User: The target is a bacterial diadenosine tetraphosphate (Ap4A) hydrolase of the HIT family.

Target sequence: MSCEITSGRRTVPGGAVQETRFFHAHQDVAYPIPGQIVVTAKRHFCFLTEMSQAETSEFLPLVQRIRREQERQLGIEHVYYIYNEDTTHHFHLWMVPRYPWMARFGKSIEAVRPALRHAREQMSSEHHLAAVAEAAAKLRESLAREVEGD

Starting binder sequence: ERVIGARRTVYPFIFEGRRYSLYILTAIWQDENGRKAVDISVQLYEVDDDGDLGLLYMDSTRIPLN

Predicted starting complex, target first:
Amino acid sequence: MSCEITSGRRTVPGGAVQETRFFHAHQDVAYPIPGQIVVTAKRHFCFLTEMSQAETSEFLPLVQRIRREQERQLGIEHVYYIYNEDTTHHFHLWMVPRYPWMARFGKSIEAVRPALRHAREQMSSEHHLAAVAEAAAKLRESLAREVEGD
Amino acid sequence: ERVIGARRTVYPFIFEGRRYSLYILTAIWQDENGRKAVDISVQLYEVDDDGDLGLLYMDSTRIPLN
């Protein structure tokens, strides 16, 4: 959230799937893979060791809730968790689902970068983007129910 | 609800020697009563020399269309 005054402070349907005291979670739009979630810190810090104890206590449960709903709502069986401290100026965690189509780009971590590039360059048709929006909505709705149930 | 239309727009630009890309996703939703709304998601990235993206800003909003 770069500007407190913007109308964009409202967390409405779109890419946003959950907001907590210390984090945003949203569907990745640049890499439009359904259910690819980016968890982004609200406070500016770069290194994992800079995360406060309060932020730490909130972070892992949030990631676990998202991971659980990726499986329950979207059938995502495996996720890559990625954050690169050497190339980033703000803490965020990518939760990249591994779909069967990614296997053509390699095994394991070797497939991730070329799959992301493929998604950015080749998966922006109306059909792909609708799937992304629908996946984000499923996660948003299920995460809202879990928070209320707690 | 279901998505009945979606489009992504990308605006690359350079400012003060740094490369950026603005990604906008627009999705049109329709509920069970036929009412429509537009979801707009905005994500701003810095682009490094390898073409990799670093997120700088994000926001989203929904506008009812009646």

Advisor: Every structure and binding effect here is a model's prediction, with no measurement behind it.

User: What do D50I and D59I do to the binder?

Advisor: Computed binding is about the same, so neither is kept. In a binder loop, D50 grazes the target's R113 and R117, while isoleucine brushes only R113. Position 59 has no lasting contact with either side chain.

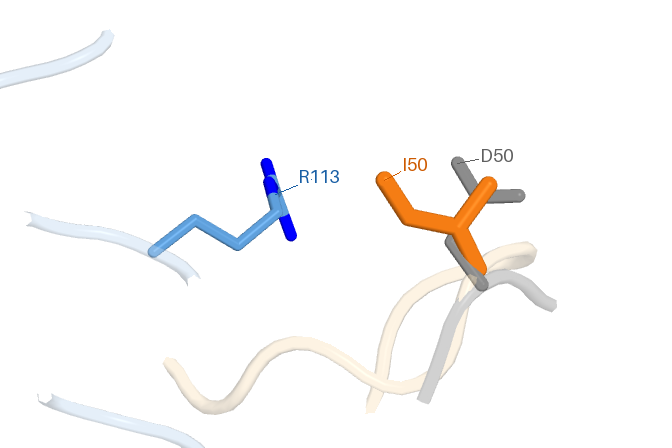
The binder's D50I near target R113, with the old side chain gray, the new one orange and target residues blue. The close-ups each come from a single predicted structure, whose polar contacts are dashed; the text counts only contacts that most of the models share.

User: How about G5S with D59G?

Advisor: This mutant ranks level with the start, which stays in place. Binder position 5 skims the target's E126 before and after, and G59 comes only faintly into contact with target H26.

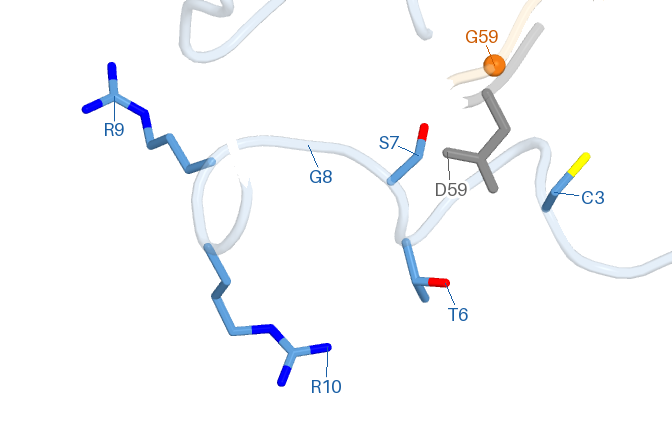
The binder's D59G, shown with target C3 and T6 through R10.

User: And V3R with G5Y?

Advisor: The pair is expected to hurt. On the binder's first strand, V3 rests against the target's helical A130, A133 and E134, with G5 near E126. The mutant cannot be placed reliably on the target. Larger side chains may crowd this helix, but neither substitution can be singled out.

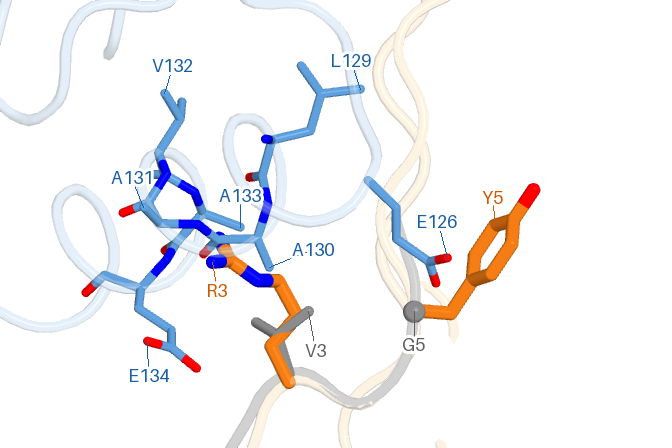
V3R and G5Y laid onto the earlier design's pose, beside target E126 and L129 through E134.

User: What comes of R7K and R62Y?

Advisor: There is no real predicted change. Lysine grazes the target's L129 just as arginine does. Binder R62 lies against target V12 and near the similarly charged R140, whereas tyrosine meets P13. Removing that possible repulsion brings no evident benefit in this pair.

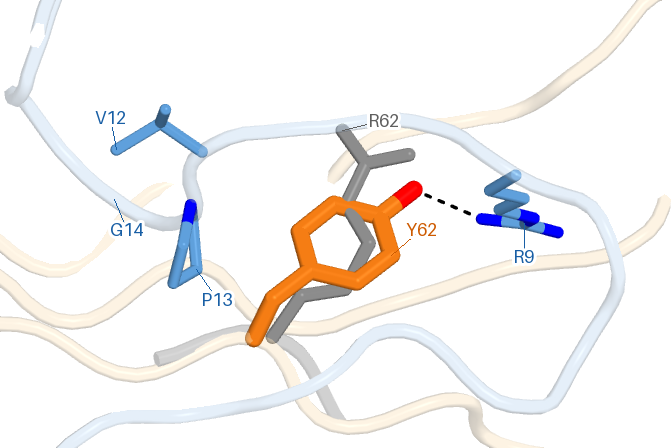
The binder's R62Y with target R9, V12, P13 and G14.

User: What about D52L alone?

Advisor: It ties with the start by the score. Binder D52 forms a salt bridge with the target's R113, while leucine only brushes Y31, R113 and R120. The bridge therefore seems dispensable.

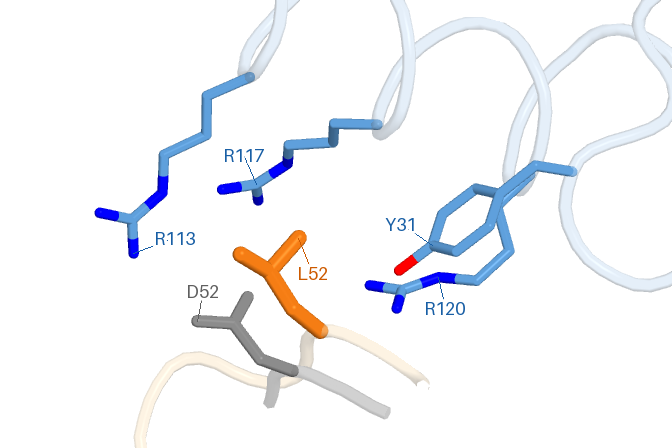
The binder's D52L among target Y31, R113, R117 and R120.

User: Does D50T make a difference?

Advisor: The ranking hardly moves, and the start remains the best design so far. Threonine, like aspartate, sits at the fringe of the target's R113 and R117. New contacts from binder Q43 to target H26 and binder L55 to target T40 make little difference.

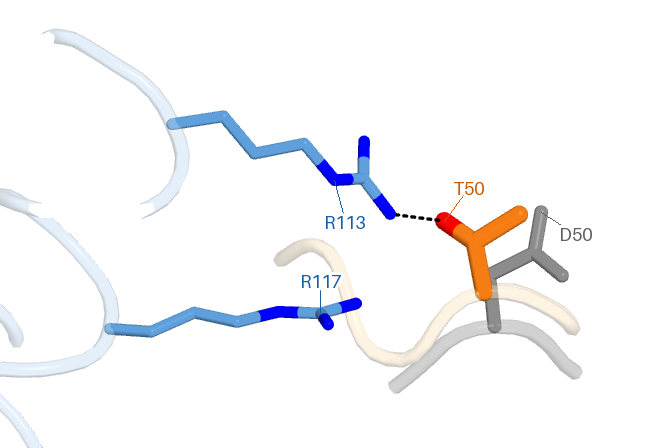
The binder's D50T near target R113 and R117.

User: How do T9D and G54S fare?

Advisor: They give a predicted gain, and this becomes the best design so far. Binder position 9 stays clear of the target. On the fourth strand, G54 has no lasting contact, but serine hydrogen-bonds to the backbone of the target's loop residue T87. That bond may contribute, though the two substitutions share the credit.

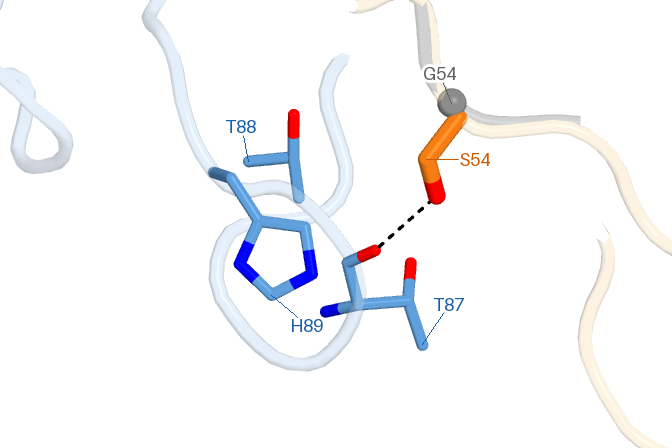
The binder's G54S beside target T87, T88 and H89.

User: Building on that, what does S54K do?

Advisor: Computed binding holds steady, so serine stays. Lysine keeps the bond to the target's T87 backbone and also leans on H89. The site apparently has room for a longer polar side chain without rewarding it.

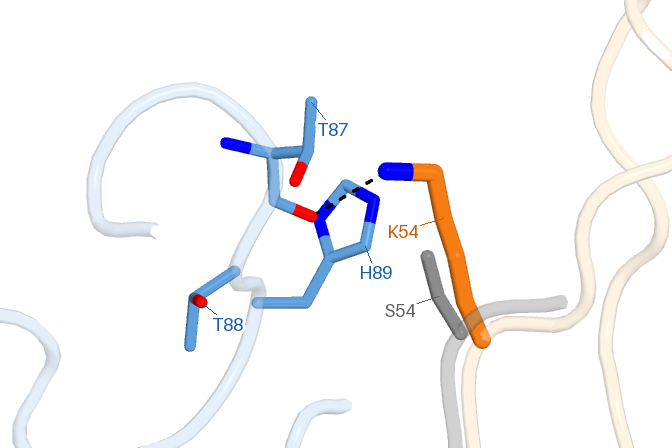
The binder's S54K with target T87, T88 and H89.

User: What happens with R8I and R62Y?

Advisor: The mutant is inferior by the score. Binder R8 hydrogen-bonds to the backbone of the target's V29, A30 and R120. Isoleucine touches V29 and L129 but cannot supply those bonds, and binder S41 also loses its bond to target G15. Position 62 meets target P13 either way, and R62Y was tolerated earlier, so R8I is the likelier cause.

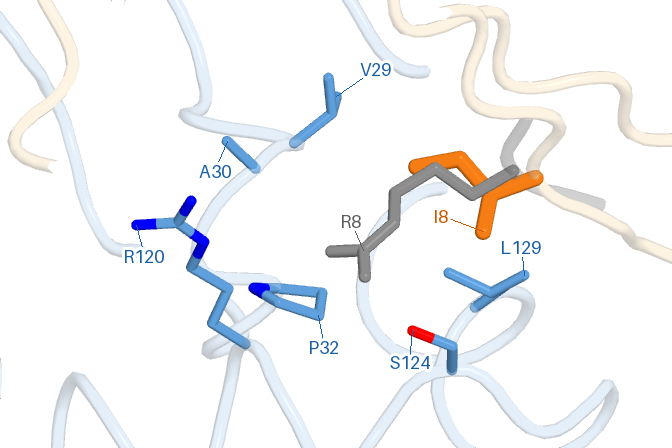
The binder's R8I amid target V29, A30, P32, R120, S124 and L129.

User: And Y23V together with S54N?

Advisor: They rank about even with the best design so far and are not kept. Valine retains the tyrosine's contact with target A30 and adds V29. Asparagine gives up the bond to target T87 and lies against H92. Other contacts shift both ways, so the T87 bond is either unnecessary or compensated for.

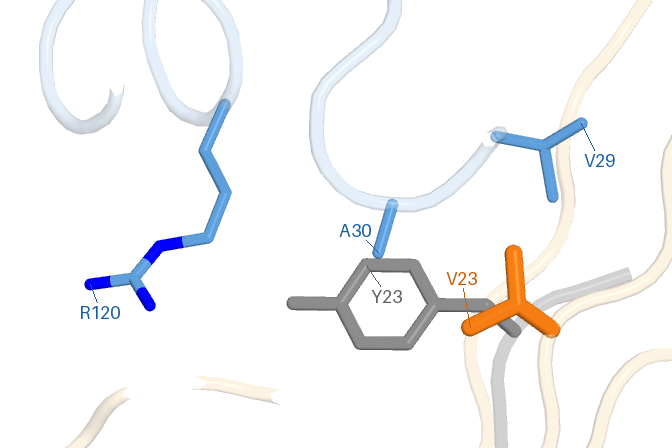
The binder's Y23V next to target V29, A30 and R120.

User: What is the effect of V3M and S60V?

Advisor: It is a large predicted loss. Methionine keeps the valine's contact with target A130 but drops E134. Binder S60 skims target V12 and A16, whereas valine presses against G15, and the bond from binder S41 to that glycine disappears. Either substitution could be disturbing a close fit.

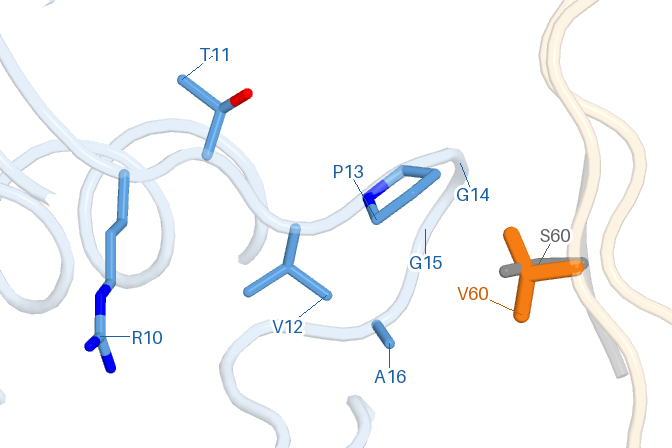
The binder's S60V along target residues R10 through A16.

User: What does Q43A do?

Advisor: Computed binding goes up, making this the best design so far. On the binder's third strand, glutamine hydrogen-bonds to the backbone of target Q27 and V29, while alanine keeps only a nonpolar contact with V29. Binder Y23 gains target R120, but other contacts vanish, including binder R8's bond to target V29. The contacts do not explain the gain well; perhaps a small residue is easier to bury here.

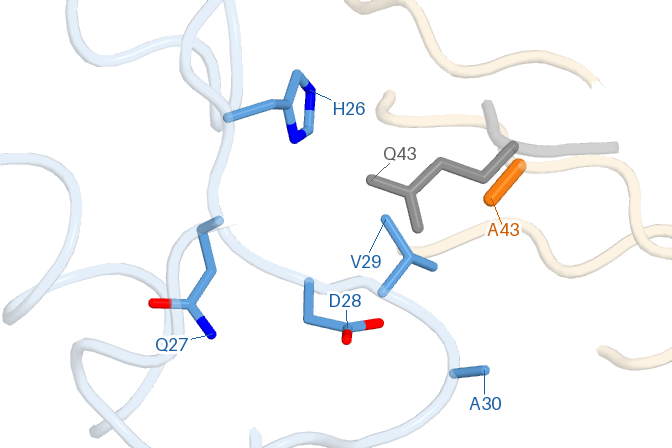
The binder's Q43A facing target H26 through A30.

User: From there, how do A43P and L55I compare?

Advisor: The mutant ranks worse. Proline touches the target's V29 as alanine does, and isoleucine adds target H26 to the leucine's contact with H92. These contacts do not account for the drop. Proline lacks a backbone NH and may unsettle the binder's strand, although its effect is not isolated.

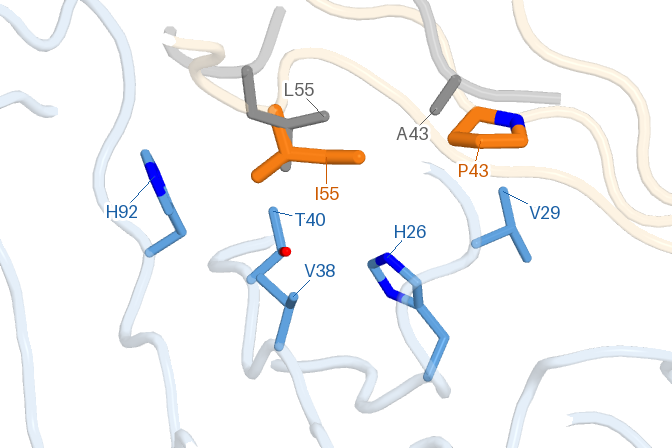
The binder's L55I and A43P with target H26, V29, V38, T40 and H92.

User: What if L55I comes with I28T?

Advisor: That combination is superior by the score and becomes the best design so far. Binder position 28 has no persistent contact before or after. Isoleucine 55 now reaches the target's V38 and W94 as well as H92, a strand surface suited to a branched hydrophobic residue. Binder M58 also gains target D28, and binder S60 gains target P13. Broader packing is a plausible cause, but I28T may contribute.

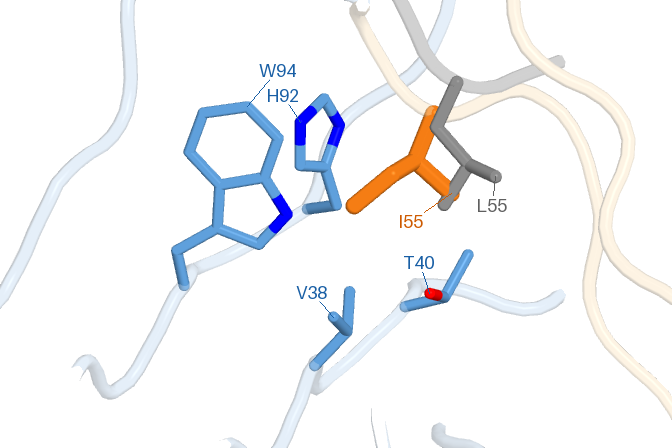
The binder's L55I against target V38, T40, H92 and W94.

User: How about R8E with L56P?

Advisor: Computed binding goes down. Glutamate keeps the arginine's contact with target L129 but loses V29 and the bonds to the A30 and R120 backbone, as expected of a group that cannot donate to carbonyls. Binder L56 only grazes target H89, while proline lies on V38, H92 and W94, and binder I55 loses V38 and W94. Either change could be responsible.

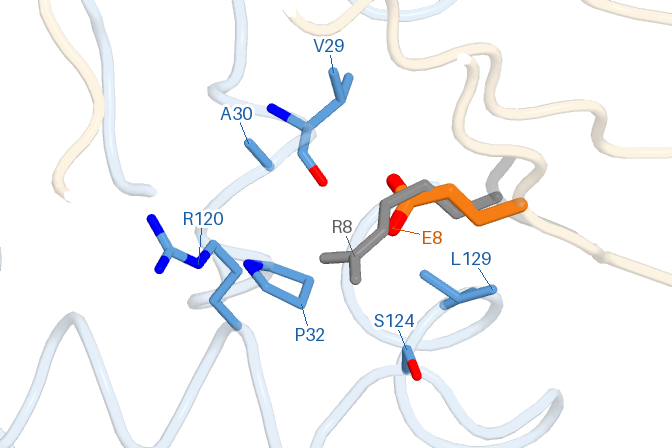
The binder's R8E amid target V29, A30, P32, R120, S124 and L129.

User: What does W29L do in the binder?

Advisor: It is expected to hurt. On the second strand, the tryptophan covers the target's helical A133, E134 and A137, while leucine makes no lasting contact. The small alanines probably leave a shallow surface that a broad ring reaches and leucine cannot.

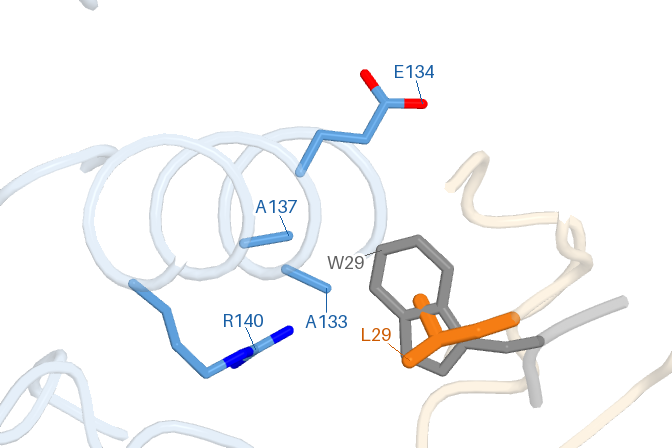
The binder's W29L near target A133, E134, A137 and R140.

User: And W29D?

Advisor: This mutant ranks far worse, so tryptophan stays. Aspartate likewise loses the target's A133, E134 and A137, and binder S60 lets go of target P13 and G15. A negative charge near E134 may add to the cost of uncovering the helix.

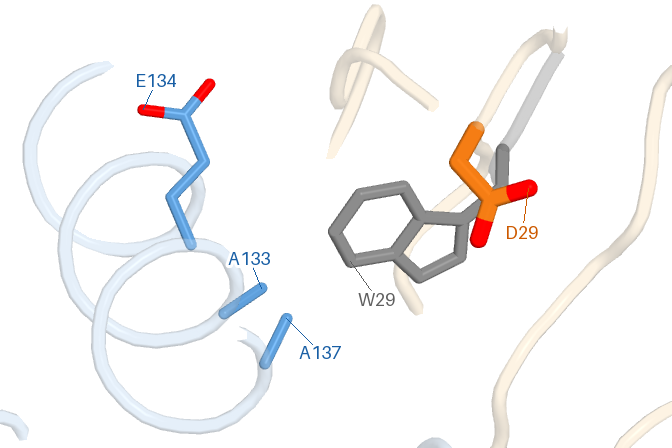
The binder's W29D near target A133, E134 and A137.

User: Which design is best overall, and what does this target want?

Advisor: The best carries T9D, I28T, Q43A, G54S and L55I. It ranks far better than the start, and its interface is predicted with confidence.

Final binder sequence: ERVIGARRDVYPFIFEGRRYSLYILTATWQDENGRKAVDISVALYEVDDDGDLSILYMDSTRIPLN

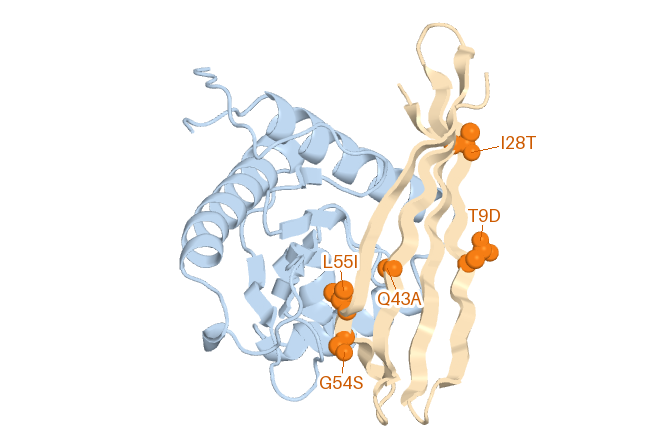
The final complex, with the target pale blue, the binder pale orange and side chains that differ from the start as orange spheres.

The predictions favor a large aromatic at binder position 29 over the target's A133, E134 and A137, with the compact V3 against the same helix. They favor arginine at position 8, bonding to the target's A30 and R120 backbone, and alanine over glutamine at position 43, facing target V29. Isoleucine at 55 on target V38, H92 and W94, and a polar residue at 54 near target T87, also appear suitable, though each arrived with a second substitution.

In the final model, binder Y45 bonds to target D28 and A30, binder L53 meets target Y31 and R120, binder M58 covers target H26 and V38, and binder S41 and S60 bond to target G15. None of these was changed on its own. Binder positions 50, 52, 59 and 62 seem tolerant.

The clearest thing to avoid is replacing W29 with a smaller residue, especially an acidic one. On the weaker evidence of paired substitutions, the predictions also disfavor losing R8, long side chains at 3, tyrosine at 5, valine at 60, and proline at strand positions 43 or 56.